# Shaping a minibinder for an archaeal dephospho-CoA kinase

How can a small protein cover greasy side chains while accommodating the charges between them? That is the problem at this site on an archaeal GTP-dependent dephospho-CoA kinase, a mostly helical surface where proline, isoleucine and valine sit among lysines and glutamates. All structures and binding outcomes here are computed predictions, with no assay behind them.

Target sequence: MTSFRPSQSDLVRMKTPLGKLITGAPIETMPKLKVHVQKTKPAKVTTVGDVVSRETLTAGIPVNLRIVDQLTLRKQISQLEIKAERIYRVSNPAGVITKEAWDTIKRAVQDNEAVIYVEGEEDLLAIPAILESPDSAIVVYGQPSQGIVVVTASPDMKTEVRKMVNRMTEE

Starting minibinder, 63 residues: QNGDIDDDPEVDALAKGFVEFIKKKDKEGKINYKYLPLEMLWPLFEEFLEENPEYLELYKKVQ

Predicted starting complex, target first:
């Protein structure tokens, strides 16, 4: 057993935000996120996706784990660099969550400052990020054309996300 | 019932106040809202708090 494949209905469900949607451009979303992080002091902050990972870095929001597409590495030569104490590289084909990616996230959430460069698609990796993070952690990802989604990895949220994973096809 | 980001009116008020501050600076020609570099976000937020004591007190309260 090496991978999880969401059903078509799971993929449709994931088009709806898993957590709280904060609409707007970064001028609206980043200050709100930063103040929220300062107030609630989550145990860990994880970002999933190139845009939100760069936005939070530029806005000076402390992030423990960034999960970004491997093409972001090439872009760093001409743009703002993502610096981290630990750098991981994984493959994750579209439409699946591989065991390699899951295990890497499980390890990387324990680091203070890490980046995972994903060859393939990183979108589904918010799921293992939620499940493997401490209960008071947050996972943040972009919602295209709308803003950002902020997920608190609470026990209740983990229960709901675990139910999603249990419905997936194991390969 | 949880600490969700949308359930905090104090955080929401700070964010809205800051957006209005930025819009005012854009209207005055001091910045260009359309081309505002993300790096300027936090320095501008600090300026917003310095110029608006009621928001500074609110910010201290939420930390």
């Amino acid at each position: 057993m090496t991978s999880f494949r969401p059903s078509q209905s799971d993929l449709v469900r994931m088009k709806t935000p898993l957590g709280k949607l904060i609409t707007g451009a970064p001028i609206e979303t980043m200050p709100k996120l930063k103040v929220h992080v300062q107030k609630t002091k989550p145990a860990k902050v994880t970002t999933v996706g190139d845009v939100v990972s760069r936005e939070t870095l530029t806005a000076g929001i402390p992030v423990n784990l960034r999960i970004v597409d491997q093409l972001t590495l090439r872009k760093q030569i001409s743009q703002l660099e993502i610096k981290a104490e630990r750098i991981y590289r994984v493959s994750n084909p579209a439409g699946v969550i591989t065991k390699e990616a899951w295990d890497t996230i499980k390890r990387a959430v324990q680091d203070n400052e890490a980046v995972i460069y994903v060859e393939g698609e990183e979108d589904l990796l918010a799921i293992p990020a939620i499940l493997e993070s401490p209960d008071s952690a947050i996972v943040v990802y972009g919602q295209p054309s709308q803003g950002i989604v902020v997920v608190t990895a609470s026990p209740d949220m983990k229960t709901e996300v675990r139910k999603m994973v249990n419905r997936m096809t194991e390969e | 019932q949880n600490g969700d980001i949308d359930d905090d009116p104090e955080v929401d008020a700070l964010a809205k106040g800051f957006v209005e501050f930025i819009k005012k600076k854009d209207k005055e020609g001091k910045i260009n809202y359309k081309y505002l570099p993300l790096e300027m976000l936090w320095p501008l937020f600090e300026e917003f708090l310095e110029e608006n004591p009621e928001y500074l007190e609110l910010y201290k309260k939420v930390q």

The binder approaches with an acidic N-terminal loop, three helices and the loop joining the first two. Each round makes a substitution in the binder and compares it with the running best, initially the starting design.

## 1. Binder position 45

Q: Can the p.Phe45Met variant out-bind the running best?

A: No, it is predicted to fall short. Phe45, in the second helix, rests against target Pro31, whereas the methionine variant has no dependable pose. Aromatic rings stack well on proline, and a flexible chain probably offers a poorer surface. Phe45 stays.

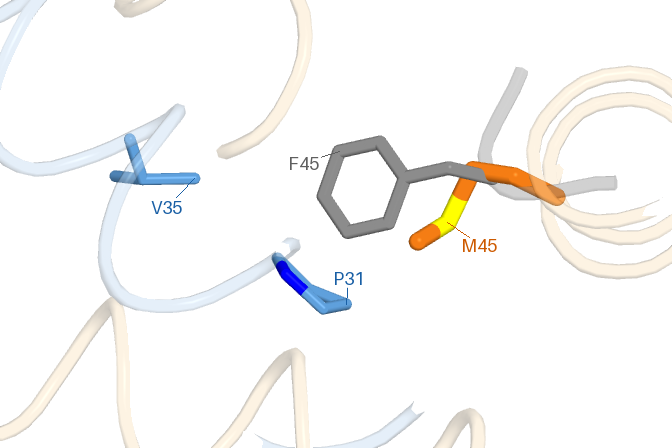
p.Phe45Met beside target Pro31 and Val35, with the old side chain grey, the new one orange and target residues blue. These views use one predicted model apiece and draw its polar contacts as dashes; only those that persist from model to model count as bonds in the text.

## 2. Binder position 63

Q: Is binding better after p.Gln63Tyr, or not?

A: Not. It is predicted to be worse. The C-terminal Gln63 only grazes target Gln38 and Lys41, and with tyrosine the complex cannot be placed reliably. Such light contacts do not explain the loss, though a bulky ring may suit this polar edge poorly. Gln63 is kept.

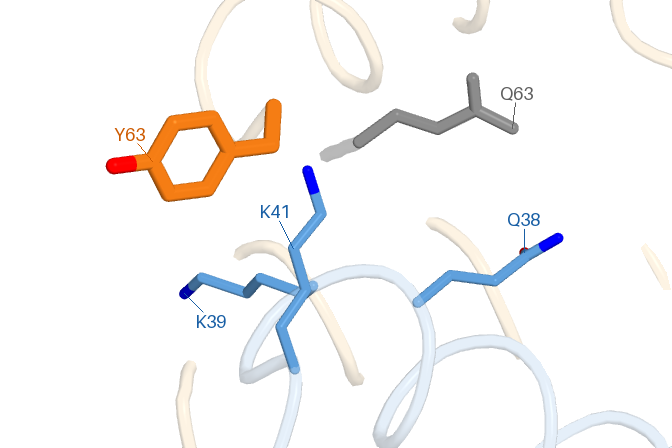
p.Gln63Tyr with target Gln38, Lys39 and Lys41.

## 3. Binder position 39

Q: Does p.Glu39Leu favour or disfavour binding to the target?

A: It disfavours predicted binding. Glu39, in the second helix, lies against target Thr58; the leucine variant's placement is uncertain. Leucine removes a negative charge, which may be useful near this lysine-rich site even without a salt bridge. Glu39 remains.

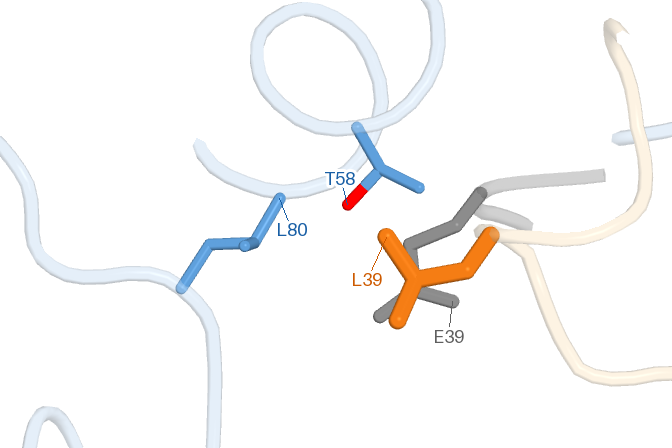
p.Glu39Leu near target Thr58 and Leu80.

## 4. Binder position 38

Q: With p.Leu38Ser, is binding to the target tightened or loosened?

A: Loosened, by the look of the prediction. Leu38 reaches from the second helix to target Pro26, Glu55 and Thr58, while serine leaves the binding mode unresolved. Even polar residues have carbon surfaces to cover, and serine is probably too short to cover these. Leu38 stays.

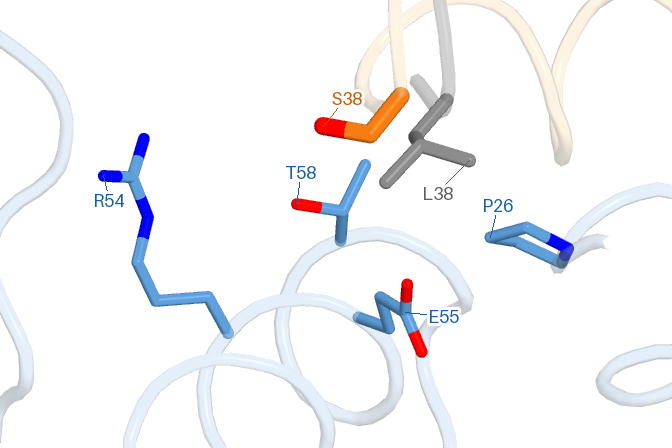
p.Leu38Ser among target Pro26, Arg54, Glu55 and Thr58.

## 5. Binder position 5

Q: Can the p.Ile5Ser variant out-bind the running best?

A: No, its computed binding is weaker. From the N-terminal loop, Ile5 nestles among target Lys20, Ile22, Lys32, Leu33, His36 and Val150, where helix meets strands. No convincing pose emerges with serine. A small hydroxyl side chain would likely leave this largely hydrophobic pocket underfilled. Ile5 is retained.

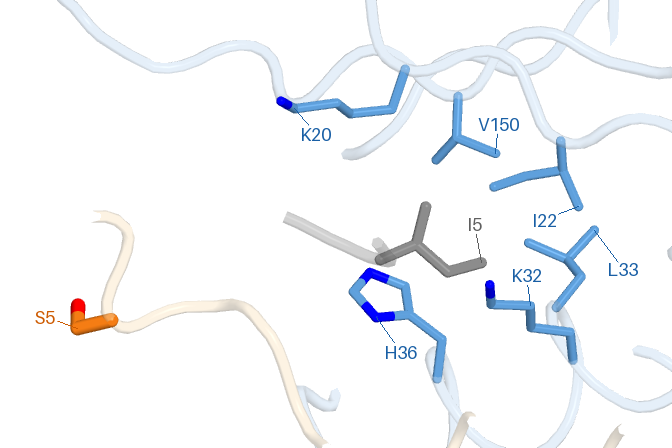
p.Ile5Ser laid onto the earlier design's pose, among target Lys20, Ile22, Lys32, Leu33, His36 and Val150.

## 6. Binder position 22

Q: Is binding better after p.Ile22Leu, or not?

A: Not. The model makes it worse. Binder Ile22, in the first helix, meets target Ile27, but the leucine variant docks without confidence. The two side chains are hydrophobic isomers, so shape is the likely issue: leucine branches one carbon farther from the backbone. The substitution is dropped.

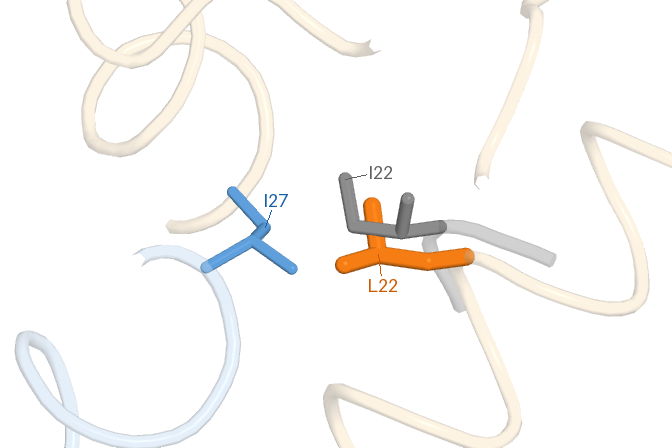
p.Ile22Leu opposite target Ile27.

## 7. Binder position 7

Q: Does p.Asp7Ser favour or disfavour binding?

A: It is expected to disfavour binding. Asp7, in the N-terminal loop, has no lasting contact with the target, yet the serine variant lacks a trustworthy pose. Contacts cannot account for this; the aspartate may shape the loop or add general attraction to the target's lysines. Asp7 stays.

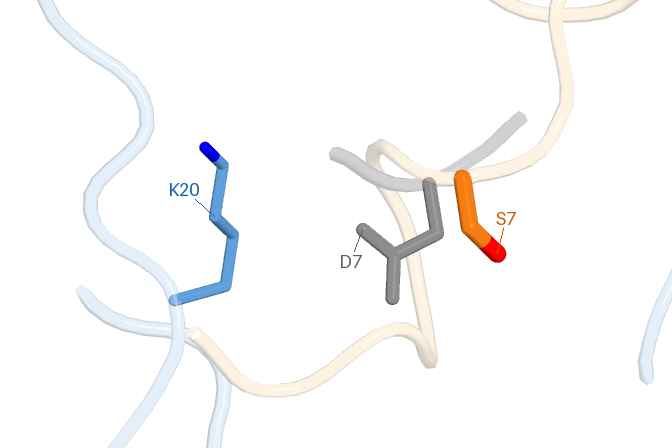
p.Asp7Ser with target Lys20.

## 8. Binder position 8

Q: With p.Asp8Gln, is binding tightened or loosened?

A: Loosened, according to the model. Asp8, just before the first helix, lies against target Lys39 and forms a salt bridge with it. The glutamine variant's position is unclear. A neutral amide can hydrogen-bond but cannot supply the opposite charge, which plausibly explains the loss. Asp8 is kept.

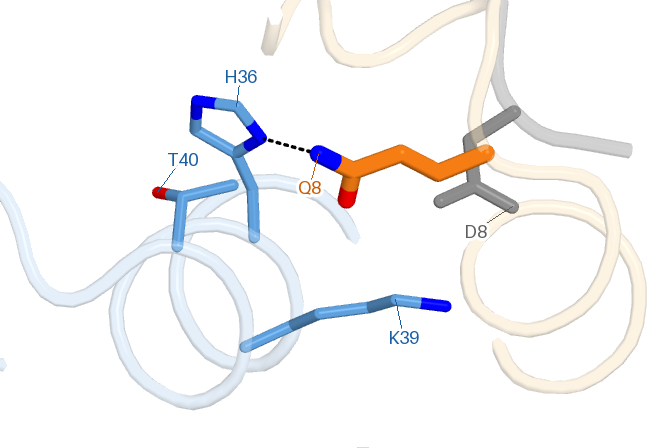
p.Asp8Gln beside target His36, Lys39 and Thr40.

## 9. Binder position 33

Q: Can the p.Tyr33Trp variant out-bind the running best?

A: No, it falls short in the prediction. Tyr33, in the loop between the first two helices, leans on target Ile27. With tryptophan, no reliable arrangement is found. Both are aromatic, but the broader indole may fit this spot less well. Tyr33 remains.

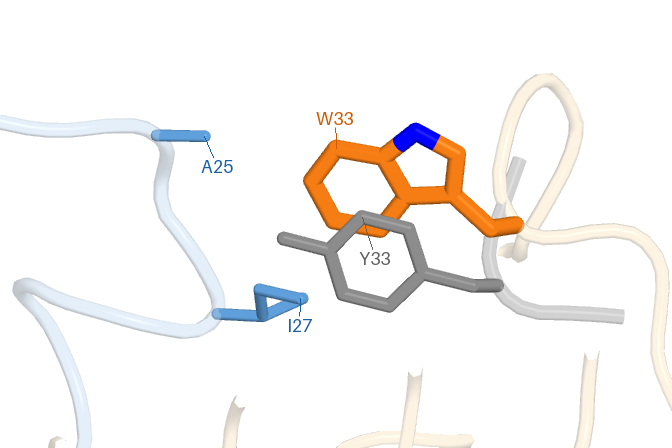
p.Tyr33Trp near target Ala25 and Ile27.

## 10. Binder position 62

Q: Is binding better after p.Val62Lys, or not?

A: Not. It is computed to be worse. Val62, in the third helix, sits against target Lys39, and the lysine variant has no settled pose. Replacing a compact hydrophobe with a positive charge beside another lysine probably introduces repulsion. The starting design remains the running best.

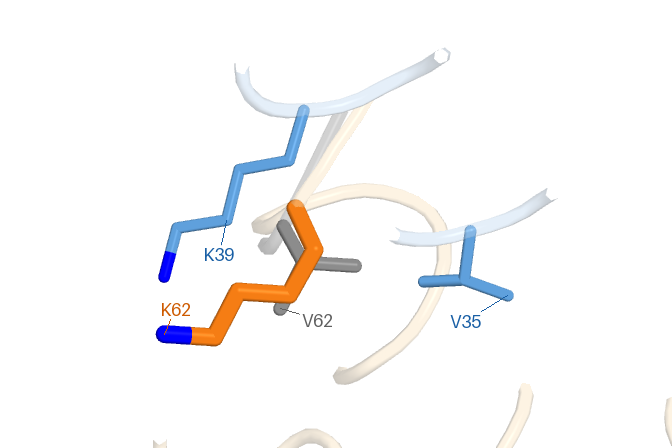
p.Val62Lys laid onto the earlier design's pose, with target Val35 and Lys39.

## 11. Binder position 3

Q: Does p.Gly3Leu favour or disfavour binding?

A: It favours predicted binding. Gly3, in the N-terminal loop, brushes target His36 and Thr40; leucine does the same and also skims Lys39. These contacts are too light to explain much. Leucine may add a little cover, or steady a loop that glycine leaves flexible. Leu3 joins the running best.

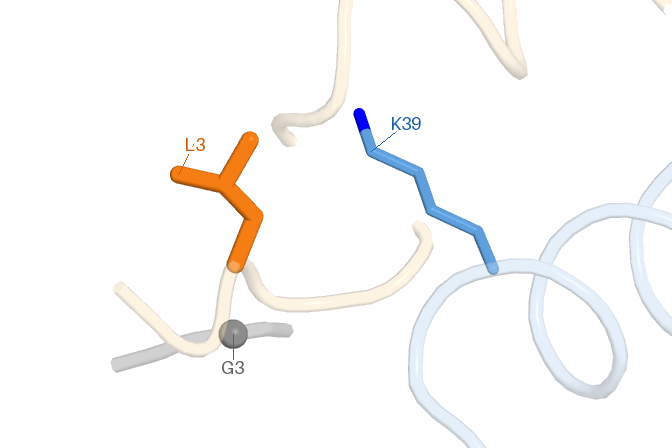
p.Gly3Leu near target Lys39.

## 12. Binder position 39

Q: With p.Glu39Lys, is binding tightened or loosened?

A: Loosened, as modelled. Glu39 rests on target Thr58, which lysine scarcely reaches. Here the charge is reversed, and in round 3 it is removed. Both results fit a preference for an acid, though lost packing could also contribute. Glu39 stays.

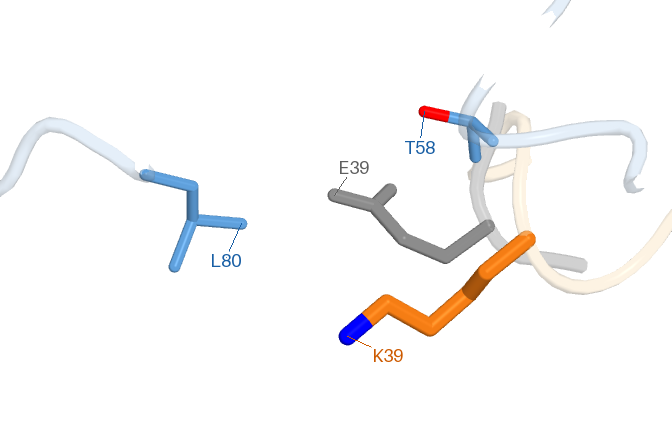
p.Glu39Lys near target Thr58 and Leu80.

## 13. Binder position 5

Q: Can the p.Ile5Asp variant out-bind the running best?

A: No, it is predicted to fall far short. In the running best, Ile5 fits among target Ile22, Lys32, Leu33, His36 and Val150; aspartate yields no credible pose. Burying a carboxylate means stripping away its water, a cost the nearby lysines apparently cannot repay. Together with serine, this suggests the pocket needs hydrophobic bulk. Ile5 is retained.

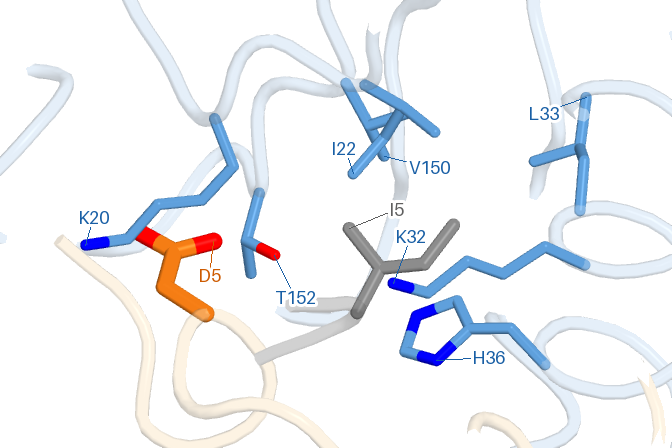
p.Ile5Asp laid onto the earlier design's pose, among target Lys20, Ile22, Lys32, Leu33, His36, Val150 and Thr152.

## 14. Binder position 22

Q: Is binding better after p.Ile22Val, or not?

A: Better, yes, in the prediction. Valine keeps isoleucine's contact with target Ile27, and elsewhere binder Gln63 now settles against target Gln38. Valine shares isoleucine's branch next to the backbone, which leucine lacks, and is one carbon smaller. That compact shape may let the binder seat more comfortably. Val22 is carried forward with Leu3.

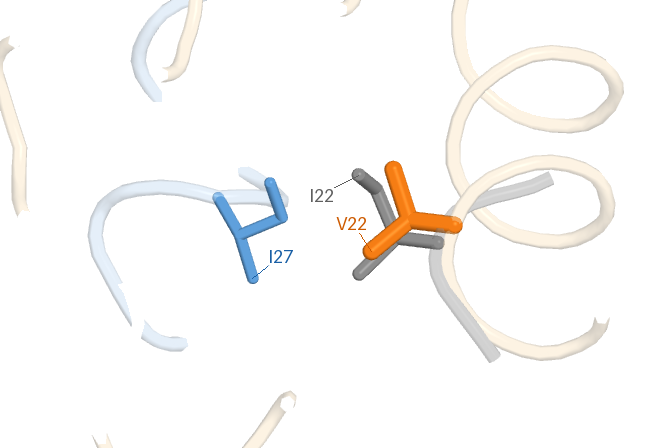
p.Ile22Val opposite target Ile27.

## 15. Binder position 31

Q: Does p.Ile31Val favour or disfavour binding?

A: It favours binding, as computed. Neither side chain at this loop position touches the target steadily. However, nearby binder Tyr33 gains a hydrogen bond to target Glu28, while binder Gln63 loses its packing against target Gln38. The effect is probably indirect, with the smaller residue letting the loop adjust. Val31 enters the running best.

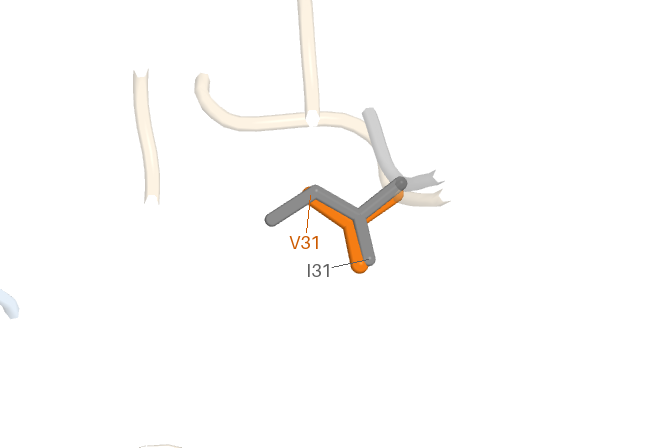
p.Ile31Val, with no target residue close enough to be drawn.

## 16. Binder position 33

Q: With p.Tyr33Trp in the current running best, is binding tightened or loosened?

A: Greatly loosened, by the look of the model. Tyr33 lies on target Ile27 and hydrogen-bonds to Glu28. Tryptophan touches both but loses the hydrogen bond, and a new contact between binder Val11 and target His36 does not compensate. The missing hydroxyl may matter, but tryptophan also fares worse in round 9, before that bond appears, so ring shape probably contributes. Tyr33 stays.

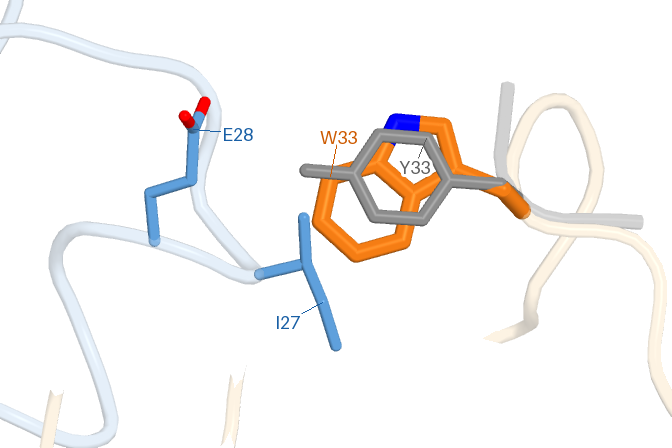
p.Tyr33Trp beside target Ile27 and Glu28.

## The resulting design

The overall best is p.Gly3Leu + p.Ile22Val + p.Ile31Val. It is predicted to bind far better than the start, with a confidently modelled interface.

Final sequence: QNLDIDDDPEVDALAKGFVEFVKKKDKEGKVNYKYLPLEMLWPLFEEFLEENPEYLELYKKVQ

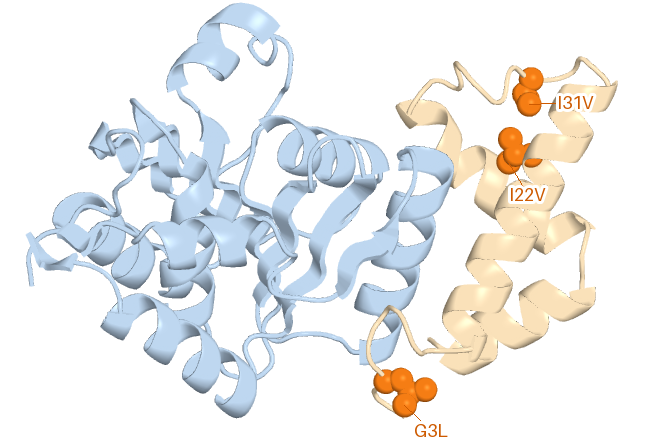
The whole final complex, with the target pale blue, the binder pale orange and side chains that differ from the start as orange spheres.

## What this target wants from a binder

The predictions favour well-fitted hydrophobic side chains: binder Ile5 in the pocket by target Leu33 and Val150, Phe45 on target Pro31, and Leu38 across target Pro26, Glu55 and Thr58. Target Ile27 suits a compact Val22 and a Tyr33 that also hydrogen-bonds to target Glu28. Binder Phe18, Leu36 and Leu41 complete that cluster, though they are untested.

Around these contacts, the predictions favour acids. Binder Asp8 pairs with target Lys39, and the untested Asp4, Glu10 and Asp12 bridge to target Lys20, Lys39 and Lys32, respectively. Binder Asp7 and Glu39 are also preferred, despite having no steady target contact in the final model. At the margins, the favoured binder residues are Leu3, Val31, Val62 and Gln63, which ends up hydrogen-bonded to target Gln38.

The same predictions argue against small polar residues at binder positions 5 and 38, lysine at 39 or 62, and tyrosine at 63. They also discourage seemingly conservative swaps that change shape: leucine at 22, tryptophan at 33 and methionine at 45.